Nanobody substitutions against a DUF3151 family protein

The target is a DUF3151 family protein from Actinomycetota, possibly one domain of it: MHLASRIASGDDGARRLAVGLAPRSSLVWWACGISTNDEVARYAAFRVGYHRGLDSLRANGWRGSGFVRWTHPGNLGFLRCLLGVQFAAGLLGEVDEQERCRLFLLQLDPSGVPVEEAARFGETFR

The starting binder is a nanobody, numbered sequentially along its chain: DVQLQASGGGSVQAGGSLRLSCVASQNIETIFWMGWYRQVPGSQRERVALILGEKTKYAGSVEGRFTISRDNAKNSIYLQMNNLKPEDSAVYYCRAFKYRSYWGQGTQVTVSS

Modelled complex:
């Protein structure tokens, strides 16, 4: 079982270890976010992973206007965290931030969220 | 809150068809995705079909036989079930995801051989 899978199972020890080993990984932060039932901790984890992914995109030449598509595996951590911020912010009443994230996802990939990714995300909530 | 009302279940012979309906209490254009799940006693609910905008996805066991669709004007989604088999017998639930998950109260489908 890979570390991301253990995090997704809600193992607090695995979350602490994974963040210590890969604090700049958007996928690690995404796994942390989907593995907790605490709405605030979930939002925080997705927020961190989103910003880590944004930093990585900019360091690799993204200037704010190019596409960042779901079909590229390297983008999944960032895009998943941004999707997570959209819904975690909306759940906590940050309607402006929720809408900003929704529009930003469409700017990044006009094809929209893949059904498989939407299902994976939404099905982690009861 | 989103409230969902599922209907259209019933008894049918193998090879027959049924159409399930699920009416939402609010504009489904504001809902991220909706879907159909089913449950046999003693098992967990499993996804049958999901719709997000114009995109759809099906469980392998129903692909080619079931079609999910939506009608925004009626705030409804549908599941057209063709060529039904005894193993399709279950309680069918509709689900909507908008910030969190909402479930309908299911409708029974019974397929006799």
């Amino acid at each position: 079982m890979h570390l991301a899978s253990r995090i997704a199972s809600g193992d607090d020890g695995a979350r602490r270890l994974a963040v210590g080993l890969a604090p700049r990984s958007s996928l690690v932060w995404w796994a942390c976010g989907i593995s907790t039932n605490d709405e605030v901790a979930r939002y925080a984890a997705f927020r961190v992973g989103y910003h880590r992914g944004l930093d990585s995109l900019r360091a690799n030449g993204w200037r704010g206007s190019g596409f960042v598509r779901w079909t590229h595996p390297g983008n999944l951590g960032f895009l998943r965290c941004l999707l997570g911020v959209q819904f975690a912010a909306g759940l906590l009443g940050e309607v402006d931030e929720q809408e900003r994230c929704r529009l930003f996802l469409l700017q990044l990939d006009p094809s929209g969220v893949p059904v498989e990714e939407a299902a994976r995300f939404g099905e982690t909530f009861r | 809150d989103v409230q969902l009302q599922a209907s259209g279940g019933g008894s049918v012979q193998a090879g027959g068809s049924l159409r399930l309906s699920c009416v939402a209490s609010q504009n489904i254009e504001t809902i991220f995705w909706m879907g159909w799940y089913r449950q046999v006693p003693g098992s967990q609910r499993e996804r049958v079909a999901l719709i997000l905008g114009e995109k759809t996805k099906y469980a392998g066991s129903v692909e080619g036989r079931f079609t999910i669709s939506r009608d925004n004007a009626k705030n409804s989604i549908y599941l057209q079930m063709n060529n039904l088999k005894p193993e399709d017998s279950a309680v069918y639930y509709c689900r909507a995801f908008k910030y969190r998950s909402y479930w309908g109260q299911g409708t029974q489908v019974t397929v006799s051989s």

Every structure and binding outcome here is a computed prediction, not a measurement.

1. The binder's Leu52 (CDR2) grazes target Val115 and Ala118, while its Tyr99 (CDR3) lies against target Phe87, Gly90, Leu91 and Gln98, hydrogen-bonding to the last. Is predicted binding better with alanine in place of Leu52 and phenylalanine in place of Tyr99, or not? Result: Not. It's worse, so the starting design remains the parent. Ala52 brushes only Val115, and Phe99 keeps the packing but has no hydroxyl for the hydrogen bond. Either substitution could be responsible.

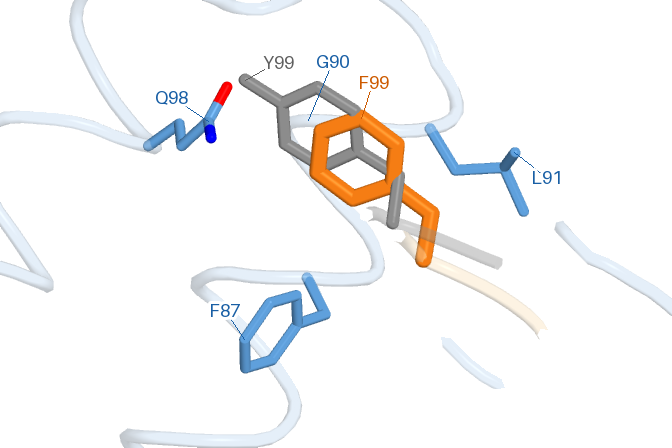
Phenylalanine in place of Tyr99 near target Phe87, Gly90, Leu91 and Gln98, with the old side chain gray, the new orange and the target blue. These views use one predicted model apiece and draw its polar contacts as dashes; the discussion ignores those that don't recur across predictions.

2. The binder's Phe32 (CDR1) rests on target Leu83, Phe87 and Ala118. Would leucine in place of Phe32 be a predicted gain or loss? Result: A large loss. No reliable bound arrangement emerges. Leucine is also hydrophobic, so this nonpolar patch may need the broad, flat ring.

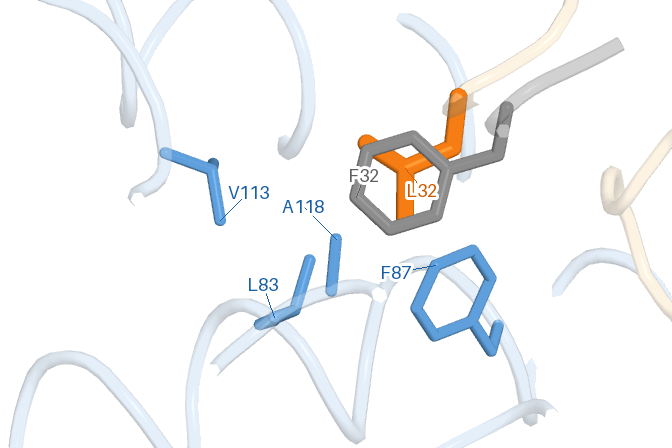
Leucine in place of Phe32, near target Leu83, Phe87, Val113 and Ala118.

3. The binder's Lys55 (CDR2) hydrogen-bonds to the target backbone at Ser111 and Val113 and leans on Val115. With arginine in place of Lys55, is the binder predicted to bind more tightly than the parent? Result: Yes, more tightly, and this variant becomes the parent. Arg55 keeps the Val113 bond and Val115 contact but drops the Ser111 bond. The contacts alone don't explain the gain, though arginine's guanidinium group may suit this loop's backbone.

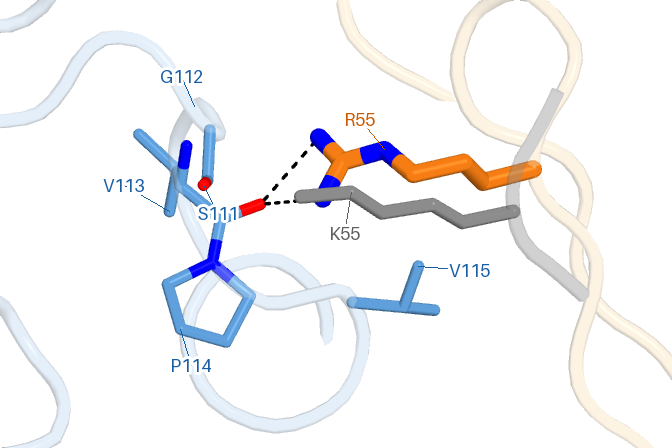
Arginine in place of Lys55, beside the target loop from Ser111 to Val115.

4. The binder's Arg55 holds target Val113 and Val115, and its Lys98 (CDR3) skims target Phe87. Is predicted binding better with lysine in place of Arg55 and leucine in place of Lys98, or not? Result: Not. It's far worse. Lys55 still touches Val115 but bonds to Ser111 instead of Val113, Leu98 only skims Phe87, and binder Phe32 leaves target Leu83. Undoing round 3 probably contributes, but leucine's share is unknown.

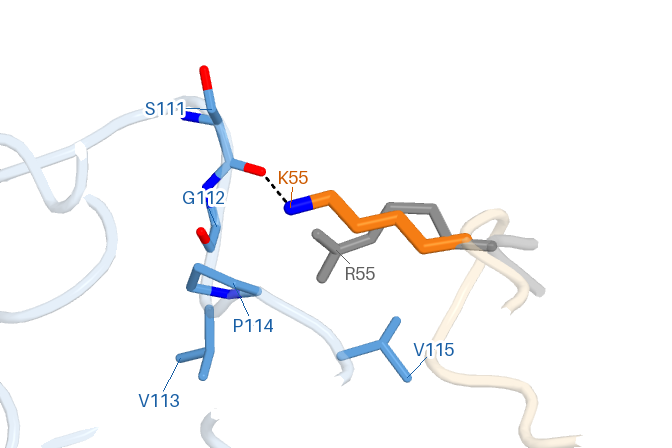
Lysine in place of Arg55, beside target Ser111 to Val115.

5. The binder's Phe97 (CDR3) nestles among target Phe87, Phe121, Gly122 and Phe125. Would arginine in place of Phe97 be a predicted gain or loss? Result: A large loss. The binder shifts, Arg97 lands against the like-charged target Arg120, and binder Trp33 and Tyr37 lose packing contacts. The aromatic cluster probably accommodates a charge poorly.

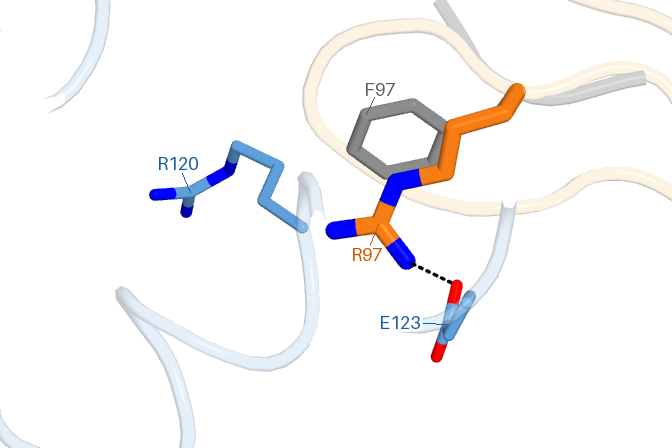
Arginine in place of Phe97, near target Arg120 and Glu123, with the parent overlaid on the variant's pose.

6. In this parent, binder Phe32 touches target Leu83, Phe87, Val113 and Ala118. Does isoleucine in place of Phe32 give tighter predicted binding? Result: No; it is far weaker, and the complex cannot be modelled with confidence. A branched aliphatic chain seems unable to stand in for the ring.

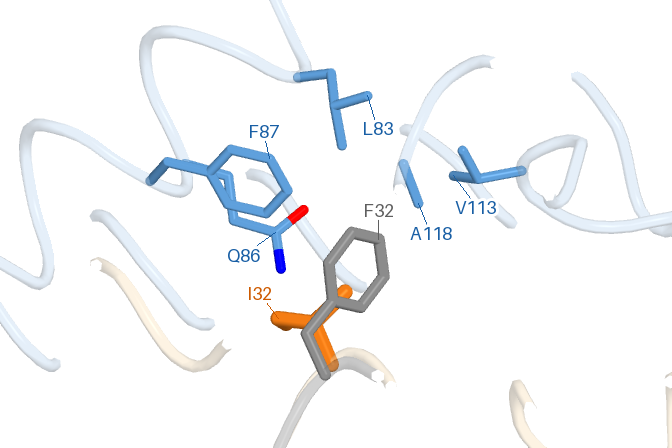
Isoleucine in place of Phe32, near target Leu83, Gln86, Phe87, Val113 and Ala118.

7. The binder's Arg55 bonds to the backbone of target Val113 and lies along Val115. Is predicted binding better with serine in place of Arg55, or not? Result: Not. It's much worse. Ser55 makes no hydrogen bond to the loop and only grazes Val115. It is probably too short to reach a backbone that both lysine and arginine engage.

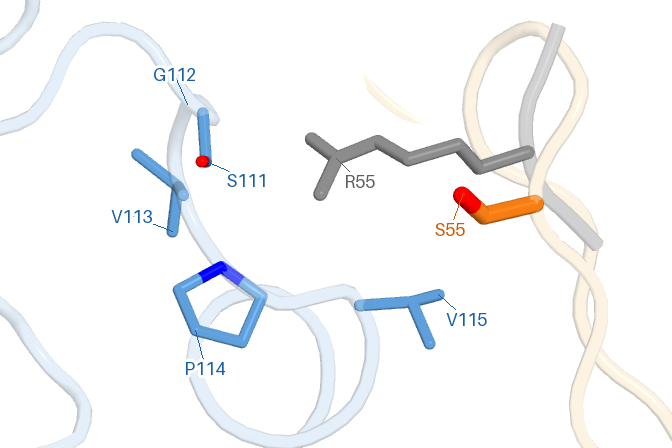
Serine in place of Arg55, beside target Ser111 to Val115.

8. The binder's Phe97 sits among target Phe87, Phe121, Gly122 and Phe125, and its Ser101 (CDR3) hydrogen-bonds to the Gly122 backbone. Would histidine in place of Phe97, with tyrosine in place of Ser101, be a predicted gain or loss? Result: A large loss, with no dependable placement of the binder. Histidine may be too polar for the cluster, or tyrosine too bulky; this round cannot separate them.

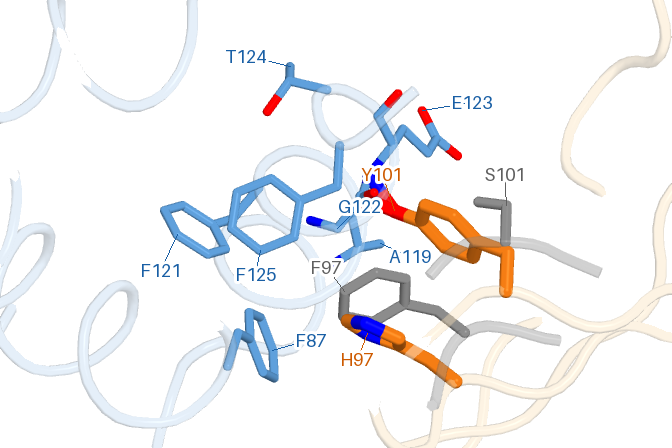
Histidine in place of Phe97 and tyrosine in place of Ser101, near target Phe87, Ala119 and Phe121 to Phe125.

9. The binder's Lys57 (CDR2) lies against target Val115 and Glu116. Is the variant with methionine in place of Lys57 predicted to bind more tightly than the parent? Result: Yes, and it becomes the parent, carrying Arg55 and Met57. Methionine touches the same residues. Lysine makes no salt bridge with Glu116, so an uncharged chain of similar length may cover Val115 at a lower cost in shedding water.

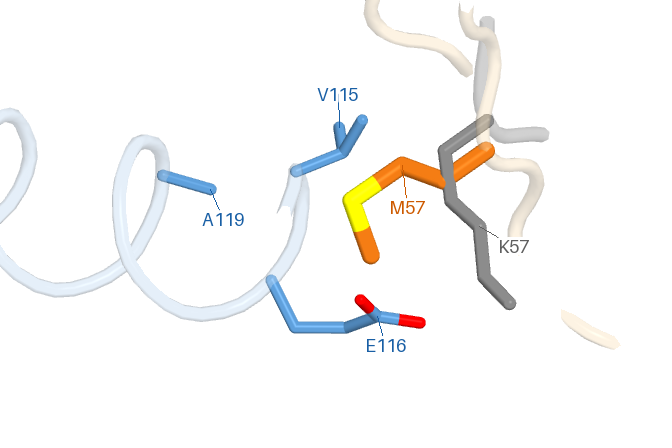
Methionine in place of Lys57, near target Val115, Glu116 and Ala119.

10. The binder's Phe32 still covers target Leu83, Phe87, Val113 and Ala118. Is predicted binding better with valine in place of Phe32, or not? Result: Not. It's far worse, and no trustworthy complex emerges. Smaller than leucine or isoleucine, valine presumably also leaves the patch underfilled.

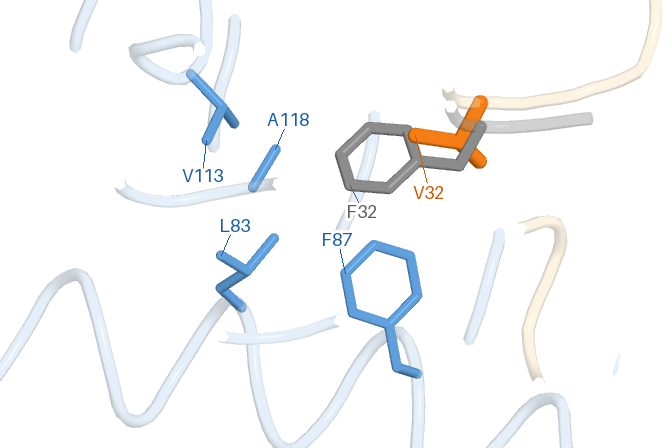
Valine in place of Phe32, near target Leu83, Phe87, Val113 and Ala118.

11. The binder's Tyr99 touches target Gly90 and Leu91 and hydrogen-bonds to Gln98, while its Ser101 now just brushes target Phe125 and Arg126. Would asparagine in place of Tyr99, with proline in place of Ser101, be a predicted gain or loss? Result: A gain, and both substitutions join the parent. Asn99 keeps the Gly90 and Leu91 contacts and the Gln98 bond, and Pro101 settles against Phe125. Binder Arg47 gains target Ala119, although binder Trp33 and Arg95 give up contacts. Asparagine may supply the useful polar group while proline stiffens the loop, but neither is tested alone.

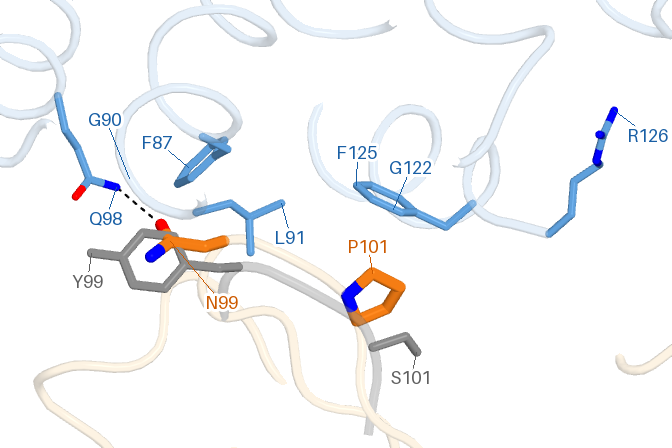
Asparagine in place of Tyr99 and proline in place of Ser101, near target Phe87, Gly90, Leu91, Gln98, Gly122, Phe125 and Arg126.

12. The binder's Phe32 now contacts target Phe87, Val113 and Ala118. On this parent, does leucine in place of Phe32 give tighter predicted binding? Result: No; it is far weaker, again without a credible bound position. The substitutions in CDR2 and CDR3 apparently do not make up for the missing ring.

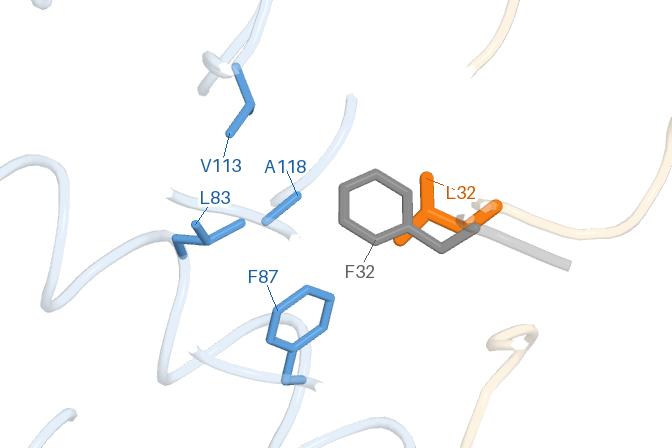
Leucine in place of Phe32, near target Leu83, Phe87, Val113 and Ala118.

13. With binder Phe32 on those same target residues, is predicted binding better with isoleucine in place of Phe32, or not? Result: Not. It's far worse, and the binder's placement is uncertain. As in round 6, hydrophobicity without the ring's size and shape appears insufficient.

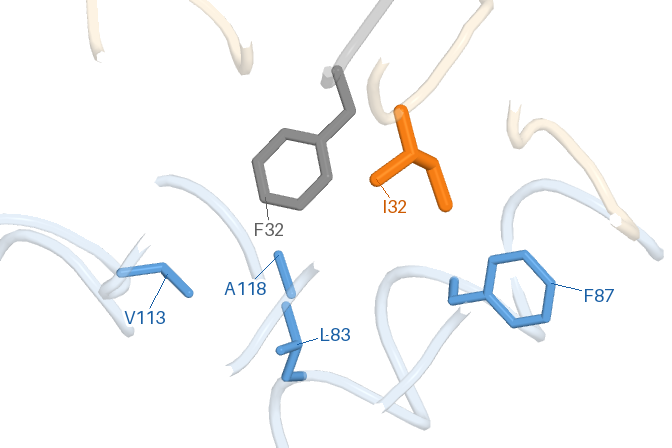
Isoleucine in place of Phe32, near target Leu83, Phe87, Val113 and Ala118.

14. The binder's Phe97 remains among target Phe87, Phe121, Gly122 and Phe125. Would isoleucine in place of Phe97 be a predicted gain or loss? Result: A large loss. Ile97 reaches only Gly122, and binder Tyr37, Arg47 and Arg100 also lose packing contacts. Together with round 5, this suggests that the cluster needs a large nonpolar ring, beyond mere absence of charge.

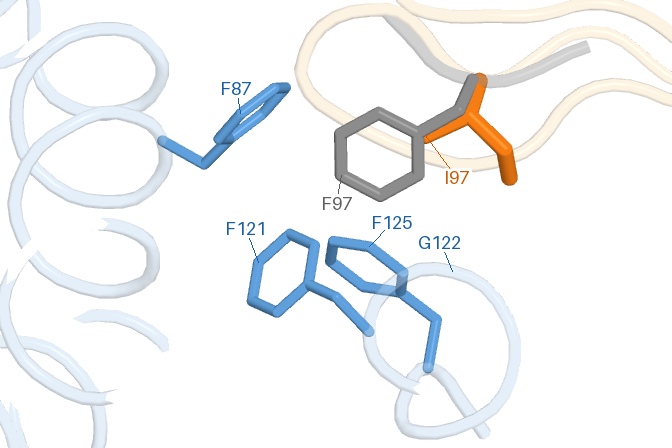
Isoleucine in place of Phe97, near target Phe87, Phe121, Gly122 and Phe125.

15. The binder's Arg100 (CDR3) rests on target Leu91 and Phe125. Is the variant with leucine in place of Arg100 predicted to bind more tightly than the parent? Result: No, binding is essentially unchanged, and the parent stays. Leu100 touches the same residues, and binder Phe32 regains target Leu83. Arginine's hydrocarbon stem, which leucine can mimic, probably matters more here than its charge.

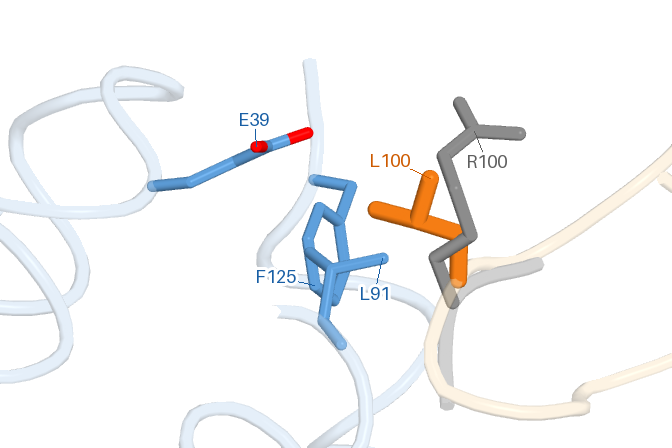
Leucine in place of Arg100, near target Glu39, Leu91 and Phe125.

16. The binder's Phe32 meets target Phe87, Val113 and Ala118, and its Met57 meets target Val115 and Glu116. Is predicted binding better with leucine in place of Phe32 and valine in place of Met57, or not? Result: Not. It's far worse, with no convincing model of the complex. Leu32 alone does this in round 12, so valine's effect cannot be read.

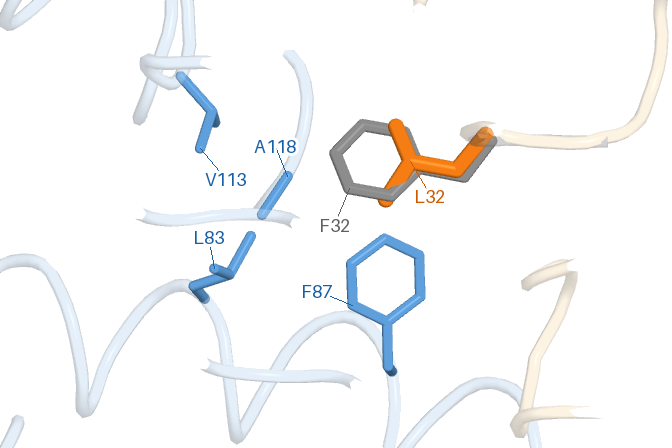
Leucine in place of Phe32, near target Leu83, Phe87, Val113 and Ala118, with the variant overlaid on the parent's pose.

17. The binder's Leu50 (CDR2) touches target Ala119. Would phenylalanine in place of Leu50 be a predicted gain or loss? Result: Neither one, so the parent stays. Phe50 also touches Ala119, and binder Phe32 regains target Leu83. However, binder Arg55 loses its packing on target Val115, and binder Arg47 leaves Ala119 and nears the like-charged target Arg120. These changes may cancel out.

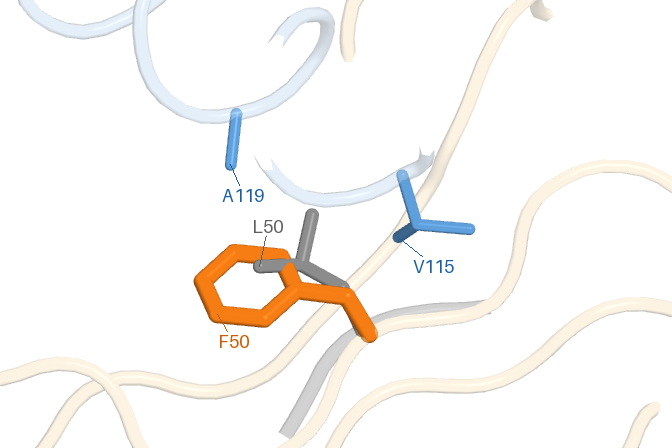
Phenylalanine in place of Leu50, near target Val115 and Ala119.

The best design comes from round 11 and carries Arg55, Met57, Asn99 and Pro101. Its interface is modelled with confidence, and its predicted binding is far better than the starting design's.

Final sequence: DVQLQASGGGSVQAGGSLRLSCVASQNIETIFWMGWYRQVPGSQRERVALILGERTMYAGSVEGRFTISRDNAKNSIYLQMNNLKPEDSAVYYCRAFKNRPYWGQGTQVTVSS

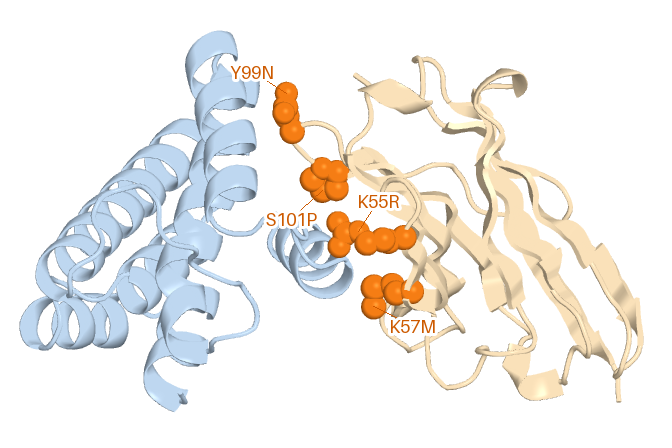
The final complex, with the target pale blue, the binder pale orange and side chains that differ from the start as orange spheres.

The predictions favor phenylalanine at binder positions 32 and 97, on either side of target Phe87: one ring covers Val113 and Ala118, the other Phe121, Gly122 and Phe125. They favor arginine at binder position 55 to reach the target's Val113 backbone, and methionine over lysine at 57 against target Val115 and Glu116. Binder Asn99 and Pro101 are favored as a pair, bonding to target Gln98 and covering target Phe125. Binder Trp33 bonds to the target's Ala118 backbone, and binder Tyr37 and Arg47 engage target Glu123, though no round tests them. Binder position 50 tolerates leucine or phenylalanine, and 100 arginine or leucine. The predictions argue against smaller aliphatic residues at 32 or 97, a positive charge at 97, and a short side chain at 55.